A nanobody against a single-stranded DNA-binding protein from Pedobacter antarcticus

The target was the single-stranded DNA-binding protein of Pedobacter antarcticus, or possibly one domain of it. The site comprised a helical stretch, a neighbouring strand and the loop following that strand. All structures and outcomes described here were computed by a predictive model, not measured, and real binding may differ.

Target sequence: MNQNQNSVCLTGFAGADPVIVYFAEDKKMARVNLGVHEFFRNSLGEMIEHTLWFSLIFWNGKVELVEQVVRKGAHLYIEGRLSAQHYIDKHGVKRYSTEIVVHKMELKPHS

Starting nanobody: EVQLVESGGGVVQPGGSLRLSCVASRIIVRYNPMAWYRQTPGNQRDWLATIVTSGQTFYADSVKGRFTVSRDNAKNTVYLQMNSLRPEDTALYYCRDQWDDYWGQGTLVTVSS

This is the structural model for those sequences.
Amino acid sequence: MNQNQNSVCLTGFAGADPVIVYFAEDKKMARVNLGVHEFFRNSLGEMIEHTLWFSLIFWNGKVELVEQVVRKGAHLYIEGRLSAQHYIDKHGVKRYSTEIVVHKMELKPHS
Amino acid sequence: EVQLVESGGGVVQPGGSLRLSCVASRIIVRYNPMAWYRQTPGNQRDWLATIVTSGQTFYADSVKGRFTVSRDNAKNTVYLQMNSLRPEDTALYYCRDQWDDYWGQGTLVTVSS
Repeated sequence: MNQNQNSVCLTGFAGADPVIVYFAEDKKMARVNLGVHEFFRNSLGEMIEHTLWFSLIFWNGKVELVEQVVRKGAHLYIEGRLSAQHYIDKHGVKRYSTEIVVHKMELKPHS
Repeated sequence: EVQLVESGGGVVQPGGSLRLSCVASRIIVRYNPMAWYRQTPGNQRDWLATIVTSGQTFYADSVKGRFTVSRDNAKNTVYLQMNSLRPEDTALYYCRDQWDDYWGQGTLVTVSS
């Protein structure tokens, strides 16, 4: 169980249907890309809307629920922890990615 | 200590209707996604329907249009209204707290002419 030192809360929309991945030993995962809209002002004083994208990870028992109730455009509130990963790409370059491992999800009505 | 108790099963003719009830104790049904499943002998349990905390409902293709899941928060109860029943709907029906993974003991539905 995560402590308060690594905690994130986000509300946003699923960018696509979940992607389900099966591993050995009956382990499974669902990935959902969550779009979070932000508004800020640029150097010219103009209001800019950006969409920030976060990779949500659901493990094991939560995967079935995600598969059944999450579709592209679903409006989600989530709580989770950041999980930092790195790998060597096909060009030999070290890459860094951050995912959110979800431990709470609420499906919100469309507004 | 969590208990989910299903009731309302029985014998019904094809084309008939039944309403199943799932009364929960030691959990509050409005705080978690609640689901219905069914199982025939020798098979895995099949997901049928889910009602999420917002009240939105989701259905398996096999029952869409015939079954309706609903919730009465005051009674801490989840329902499955089953219409246009078919012999292939004969099964043991289970209620589940889908987030915390608690199961009821099931209620038997038999559809026979």

Residues are numbered sequentially along each chain, not by an antibody scheme. At the start, the nanobody's framework made polar contacts with the target helix, Tyr37 and Arg96 with Glu64, and Trp47 with Gln68. CDR2 covered target Val69 and Leu107, while CDR1 and CDR3 met at target Leu65.

1. The binder mutations Val52Lys and Trp99Ser together scored below the starting design. Val52 in CDR2 had rested against target Val69 and Leu107, and Trp99 in CDR3 had bridged Lys62 and Leu65 of the target helix and His103, Lys104 and Met105 of the strand. The variant could not be placed reliably on the target. Either a charge on the nonpolar patch or the loss of the broad indole ring could have been responsible.

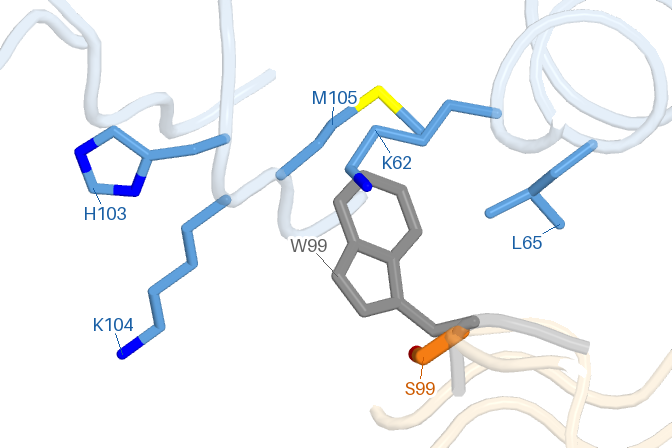
Trp99Ser laid onto the earlier pose, with the old side chain in gray, the new one in orange, and target Lys62, Leu65, His103, Lys104 and Met105 in blue. In every panel, a dashed line is a polar contact in that particular model; the text goes by what most predictions agree on, which may be fewer bonds.

2. Gln56Val, in CDR2, also scored below the starting design. The glutamine had only grazed target Leu107, Lys108 and Pro109, yet with valine the binding mode became uncertain. Such light contacts did not explain the result.

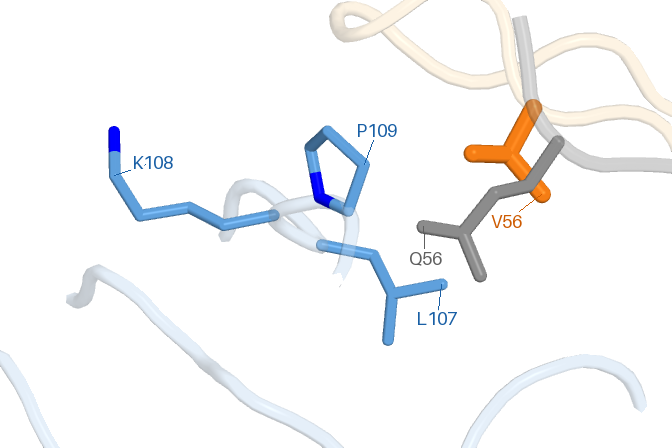
Gln56Val beside target Leu107, Lys108 and Pro109.

3. With Pro33Ala and Phe58Tyr, the design scored below the running best. Pro33 in CDR1 had leaned on target Leu65, and binder Phe58 in CDR2 on target Val69 and Leu107. No dependable complex emerged. Alanine may have loosened CDR1, or the tyrosine hydroxyl may have been ill suited to nonpolar neighbours.

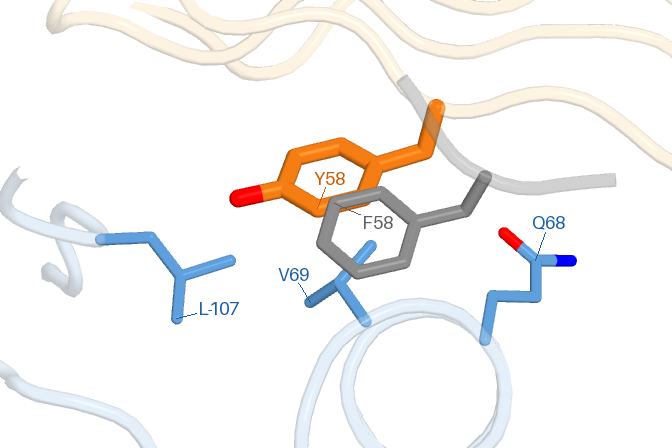
Phe58Tyr beside target Gln68, Val69 and Leu107.

4. Thr50Gly scored below the running best, which was still the starting design. This CDR2 threonine had touched target Val69, and without it the nanobody had no well-defined position. Glycine removes the side chain and frees the backbone, and either effect could have unsettled CDR2.

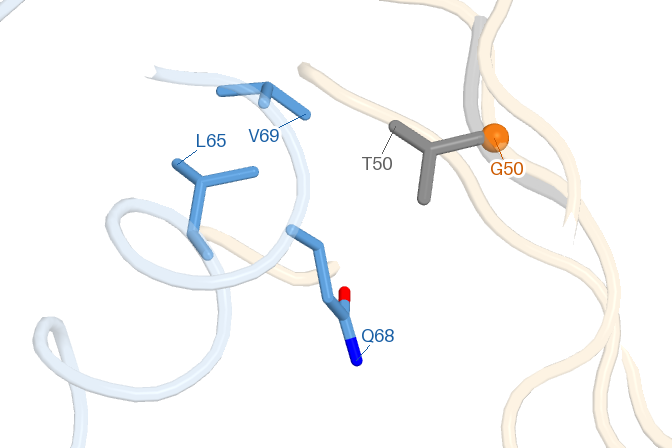
Thr50Gly laid onto the earlier pose, with target Leu65, Gln68 and Val69.

5. Ser54Trp with Gln98Ser scored above the starting design and became the running best. In CDR2, Ser54 had touched target Pro109 and hydrogen-bonded to the backbone of Leu107; tryptophan gave up the bond and lay against both Lys108 and Pro109. In CDR3, Gln98 had contacted target Leu65 and bonded to Gln68, whereas serine merely brushed Gly61 and Leu65. Binder Tyr37 and Thr50 now hydrogen-bonded to target Gln68, and binder Gln56 to the Leu107 backbone. Other residues thus took over both abandoned partners, which may have let the interface settle better, though neither mutation could be credited alone.

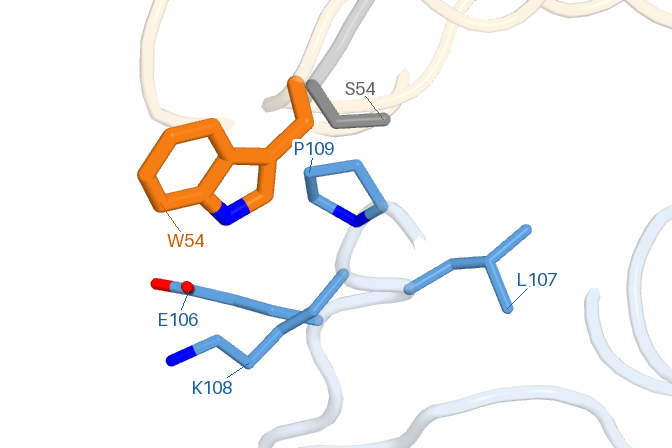
Ser54Trp beside target Glu106, Leu107, Lys108 and Pro109.

6. The variant carrying Thr50Gln and Gln56Trp scored far below the new running best. Thr50 had hydrogen-bonded to target Gln68, and Gln56 to the backbone of target Leu107 and Lys108. The model found no convincing arrangement, perhaps because the larger side chains could not preserve this bonding geometry.

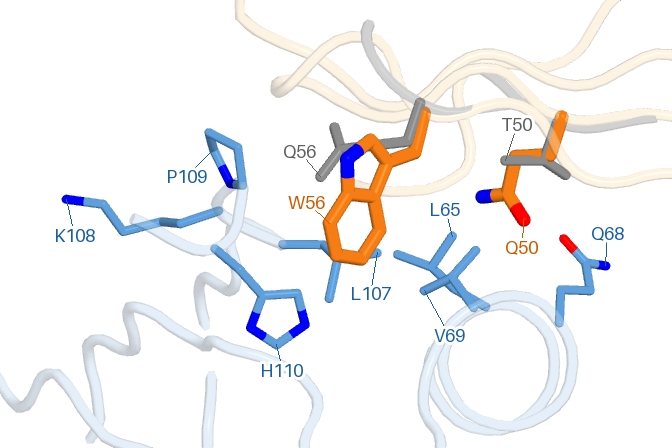
Gln56Trp and Thr50Gln laid onto the earlier pose, with target Leu65, Gln68, Val69, Leu107, Lys108, Pro109 and His110.

7. Phe58Pro combined with Ser98Lys scored far below the running best. Binder Phe58 had covered target Val69 and Leu107, while Ser98 had scarcely reached Gly61 and Leu65. The new contacts could not be assigned. Proline removed the aromatic surface and may have distorted the backbone, and lysine may have been too long for its place.

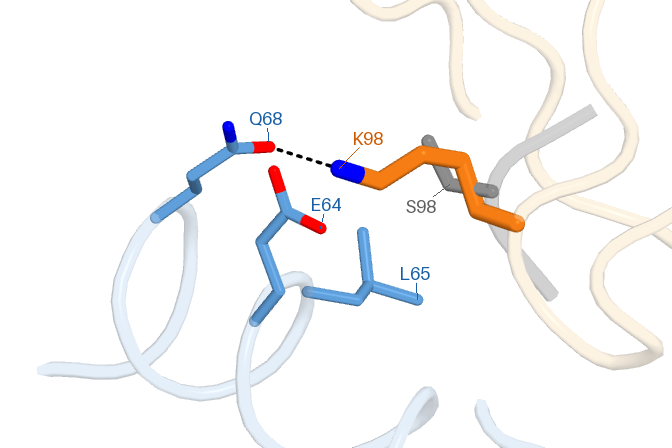
Ser98Lys beside target Glu64, Leu65 and Gln68.

8. Tyr31Asp and Arg96Ser scored above the running best, and both were carried forward. Position 31 in CDR1 had no consistent contact before or after, and framework position 96 lost its salt bridge to target Glu64. The hydrogen bond to the target Leu107 backbone passed from binder Gln56 to Trp54, and binder Val52 lost touch with target Val69. These contacts did not account for the gain, but the salt bridge was evidently dispensable in this pairing.

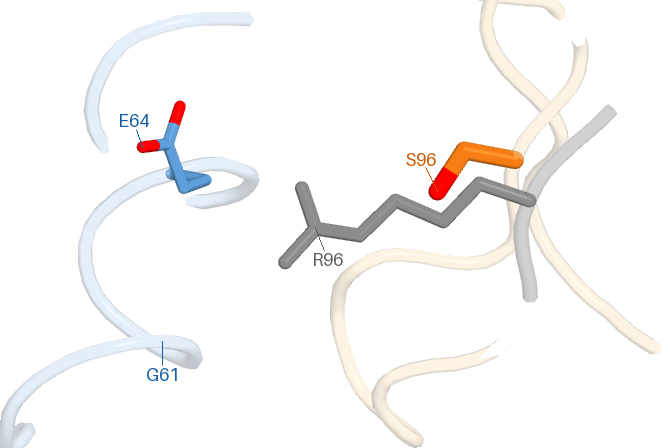
Arg96Ser beside target Gly61 and Glu64.

9. On its own, Phe58Met scored far below the running best. The ring had lain over target Val69 and Leu107, and methionine gave no reliable complex. Since methionine is also nonpolar, the patch appeared to need the flat, rigid shape of phenylalanine as well as its hydrophobicity.

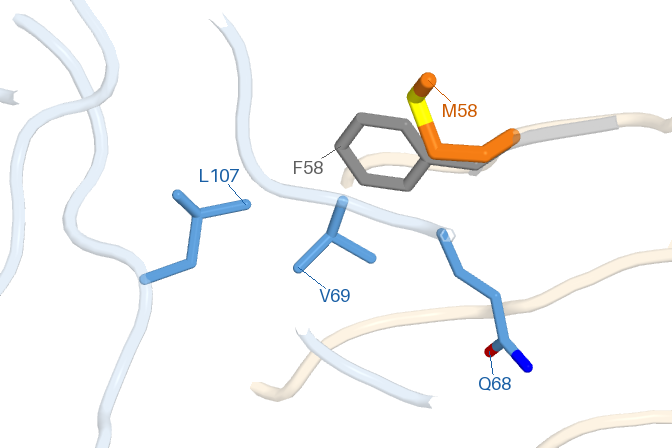
Phe58Met laid onto the earlier pose, with target Gln68, Val69 and Leu107.

10. The pair Trp54Asp and Trp99Asp scored far below the running best. Trp54 had covered target Lys108 and Pro109 and bonded to the Leu107 backbone. Trp99 had nestled among the target's Phe58, Lys62, Leu65 and Val102 through Met105, bonding to the His103 backbone. The variant's placement was uncertain. Despite the nearby target lysines, small charged carboxylates were probably poor substitutes for so much packing surface.

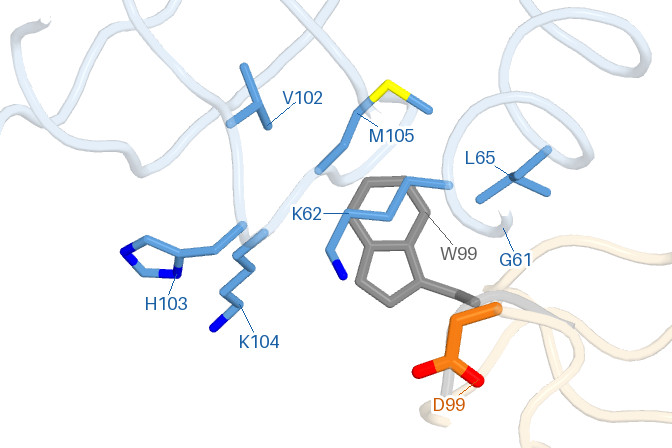
Trp99Asp laid onto the earlier pose, with target Gly61, Lys62, Leu65 and Val102 through Met105.

11. Phe58Ser with Ser98Met likewise scored far below the running best. Serine removed the binder's ring from target Val69 and Leu107, and methionine replaced a residue that had only skimmed Gly61, Glu64 and Leu65. No trustworthy structure resulted. Given the outcome of Phe58Met, losing the ring may have been enough.

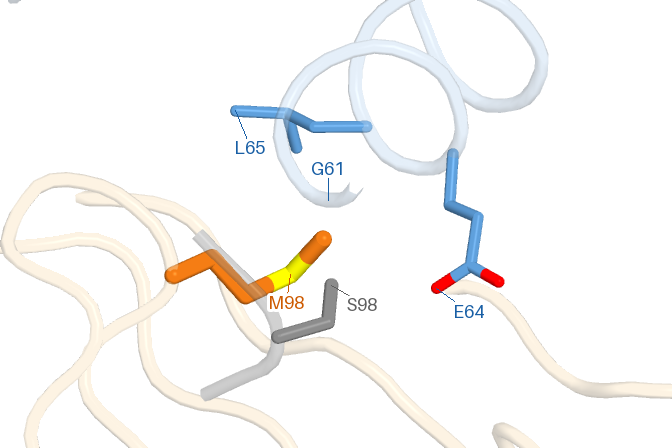
Ser98Met beside target Gly61, Glu64 and Leu65.

12. Thr53Gln scored far above the running best and replaced it. The CDR2 threonine had made no lasting contact, but glutamine hydrogen-bonded to the backbone of target Met105 and lay against Glu106. Its extra length probably brought an amide within reach of the strand. Binder Trp54 left target Lys108 and traded its Leu107 backbone bond for one to Glu106, while binder Gln56 regained its bond to the Leu107 backbone. CDR2 now held consecutive residues along the strand.

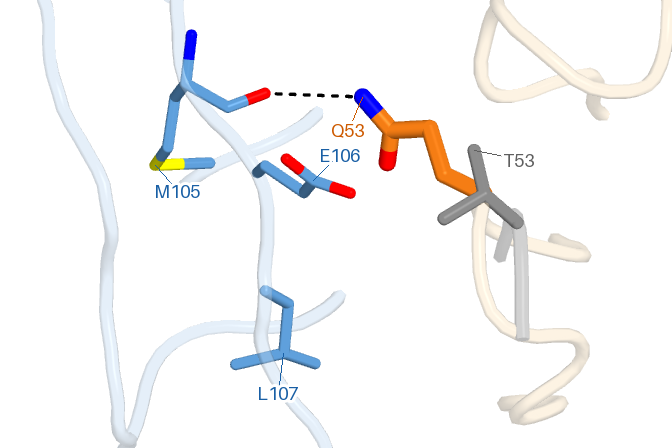
Thr53Gln beside target Met105, Glu106 and Leu107.

13. With Trp54Leu and Ser98Asn, the variant scored below the running best. Leucine packed against target Lys108 and Pro109 but could not supply the indole's hydrogen bond to Glu106. Asparagine bonded to target Glu64, which serine had barely reached. That new bond apparently did not offset the loss at position 54, or carried a cost of its own.

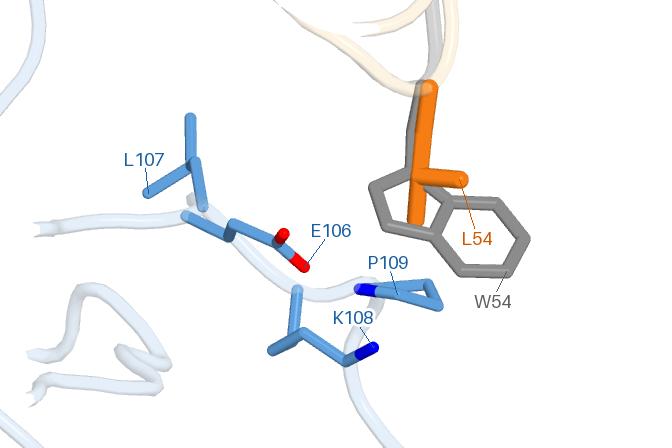
Trp54Leu beside target Glu106, Leu107, Lys108 and Pro109.

14. Thr50Trp together with Trp99Gln scored far below the running best. The mutations removed the hydroxyl bonded to target Gln68 and the indole lodged between helix and strand, leaving the complex ill defined. Crowding at position 50 and lost packing at position 99 were both plausible causes.

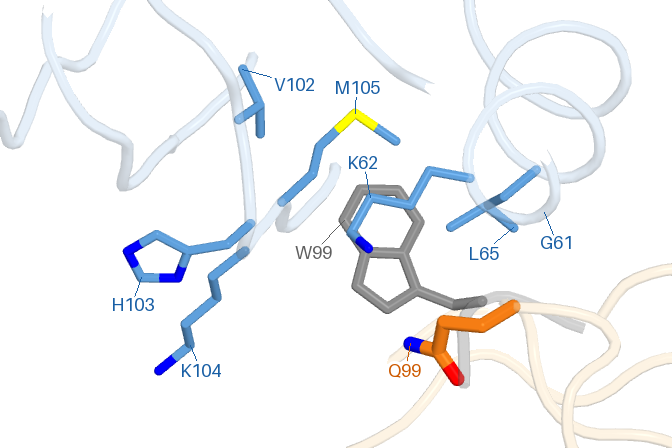
Trp99Gln laid onto the earlier pose, with target Gly61, Lys62, Leu65 and Val102 through Met105.

15. The single mutation Pro33Ser scored far below the running best. Proline had pressed against target Leu65, and the serine variant found no secure orientation. A polar, more flexible residue probably sacrificed both the nonpolar contact and the restraint on CDR1, consistent with the earlier variant containing Pro33Ala.

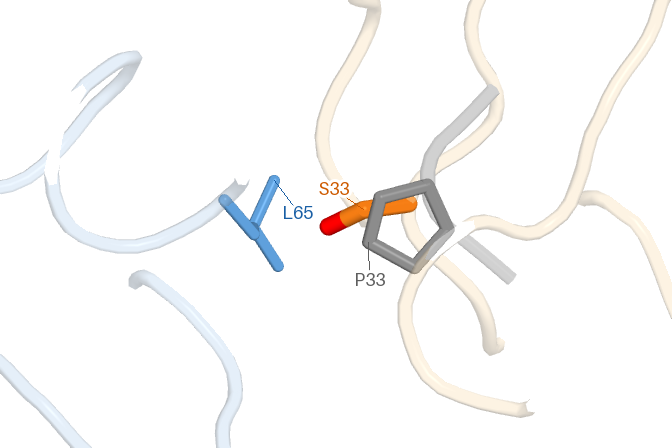
Pro33Ser laid onto the earlier pose, with target Leu65.

16. Gln53Thr and Ser98Gln, both returns to starting residues, scored far below the running best. Threonine lost the bond to the target Met105 backbone and only brushed Glu106. Gln98 again touched target Leu65 and bonded to Gln68, and binder Trp54 recovered its contact with Lys108. The large gain from Thr53Gln alone suggested that its reversal caused much of the drop.

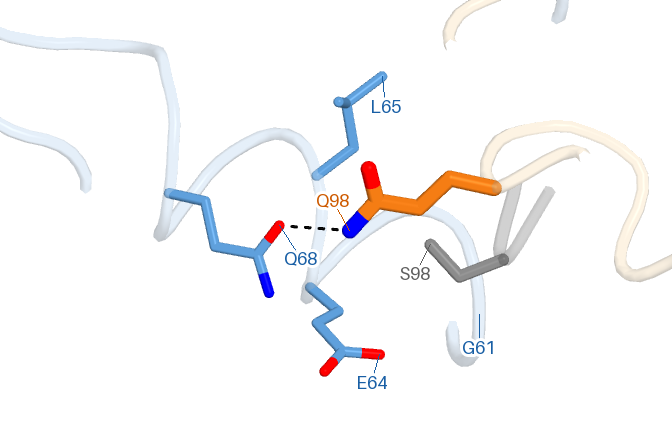
Ser98Gln beside target Gly61, Glu64, Leu65 and Gln68.

The best design overall was variant 12, carrying Tyr31Asp, Thr53Gln, Ser54Trp, Arg96Ser and Gln98Ser. It scored far above the starting design, and its interface was predicted with confidence.

Final nanobody: EVQLVESGGGVVQPGGSLRLSCVASRIIVRDNPMAWYRQTPGNQRDWLATIVQWGQTFYADSVKGRFTVSRDNAKNTVYLQMNSLRPEDTALYYCSDSWDDYWGQGTLVTVSS

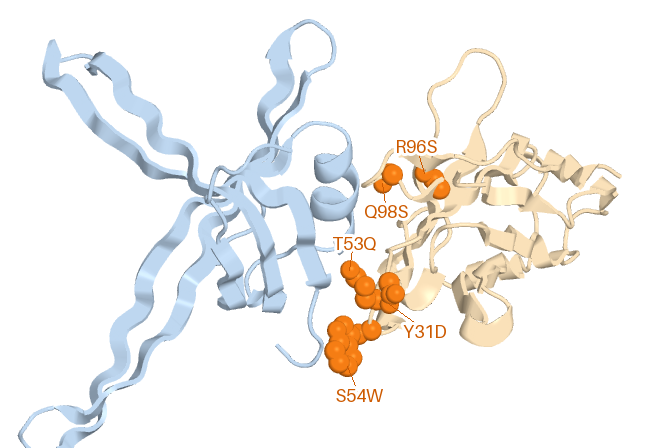
The final complex, with the target in pale blue, the binder in pale orange and the side chains that differ from the start as orange spheres.

The predictions favored a binder that covered the target's nonpolar residues with rigid rings: Pro33 on Leu65, Phe58 on Val69 and Leu107, and Trp99 between helix and strand. Single mutations supported the first two, whereas Trp99 was only ever changed alongside another residue. Along the target strand, the predictions favored long hydrogen-bonding side chains, most clearly Gln53 for the Met105 backbone, with Trp54 for Glu106 and Gln56 for the Leu107 backbone. On the helix, binder Tyr37, Trp47 and Thr50 shared target Gln68, and Tyr37 also engaged Glu64.

Serines at binder positions 96 and 98 and aspartate at 31 belonged to the favored design, although none was tested alone. The predictions argued against replacing the rings, putting valine at 56 or stripping the side chain from Thr50. On the weaker evidence of paired mutations, they also discouraged charges at 52, 54 and 99 and larger residues at 50 and 98, even when a new hydrogen bond appeared at 98.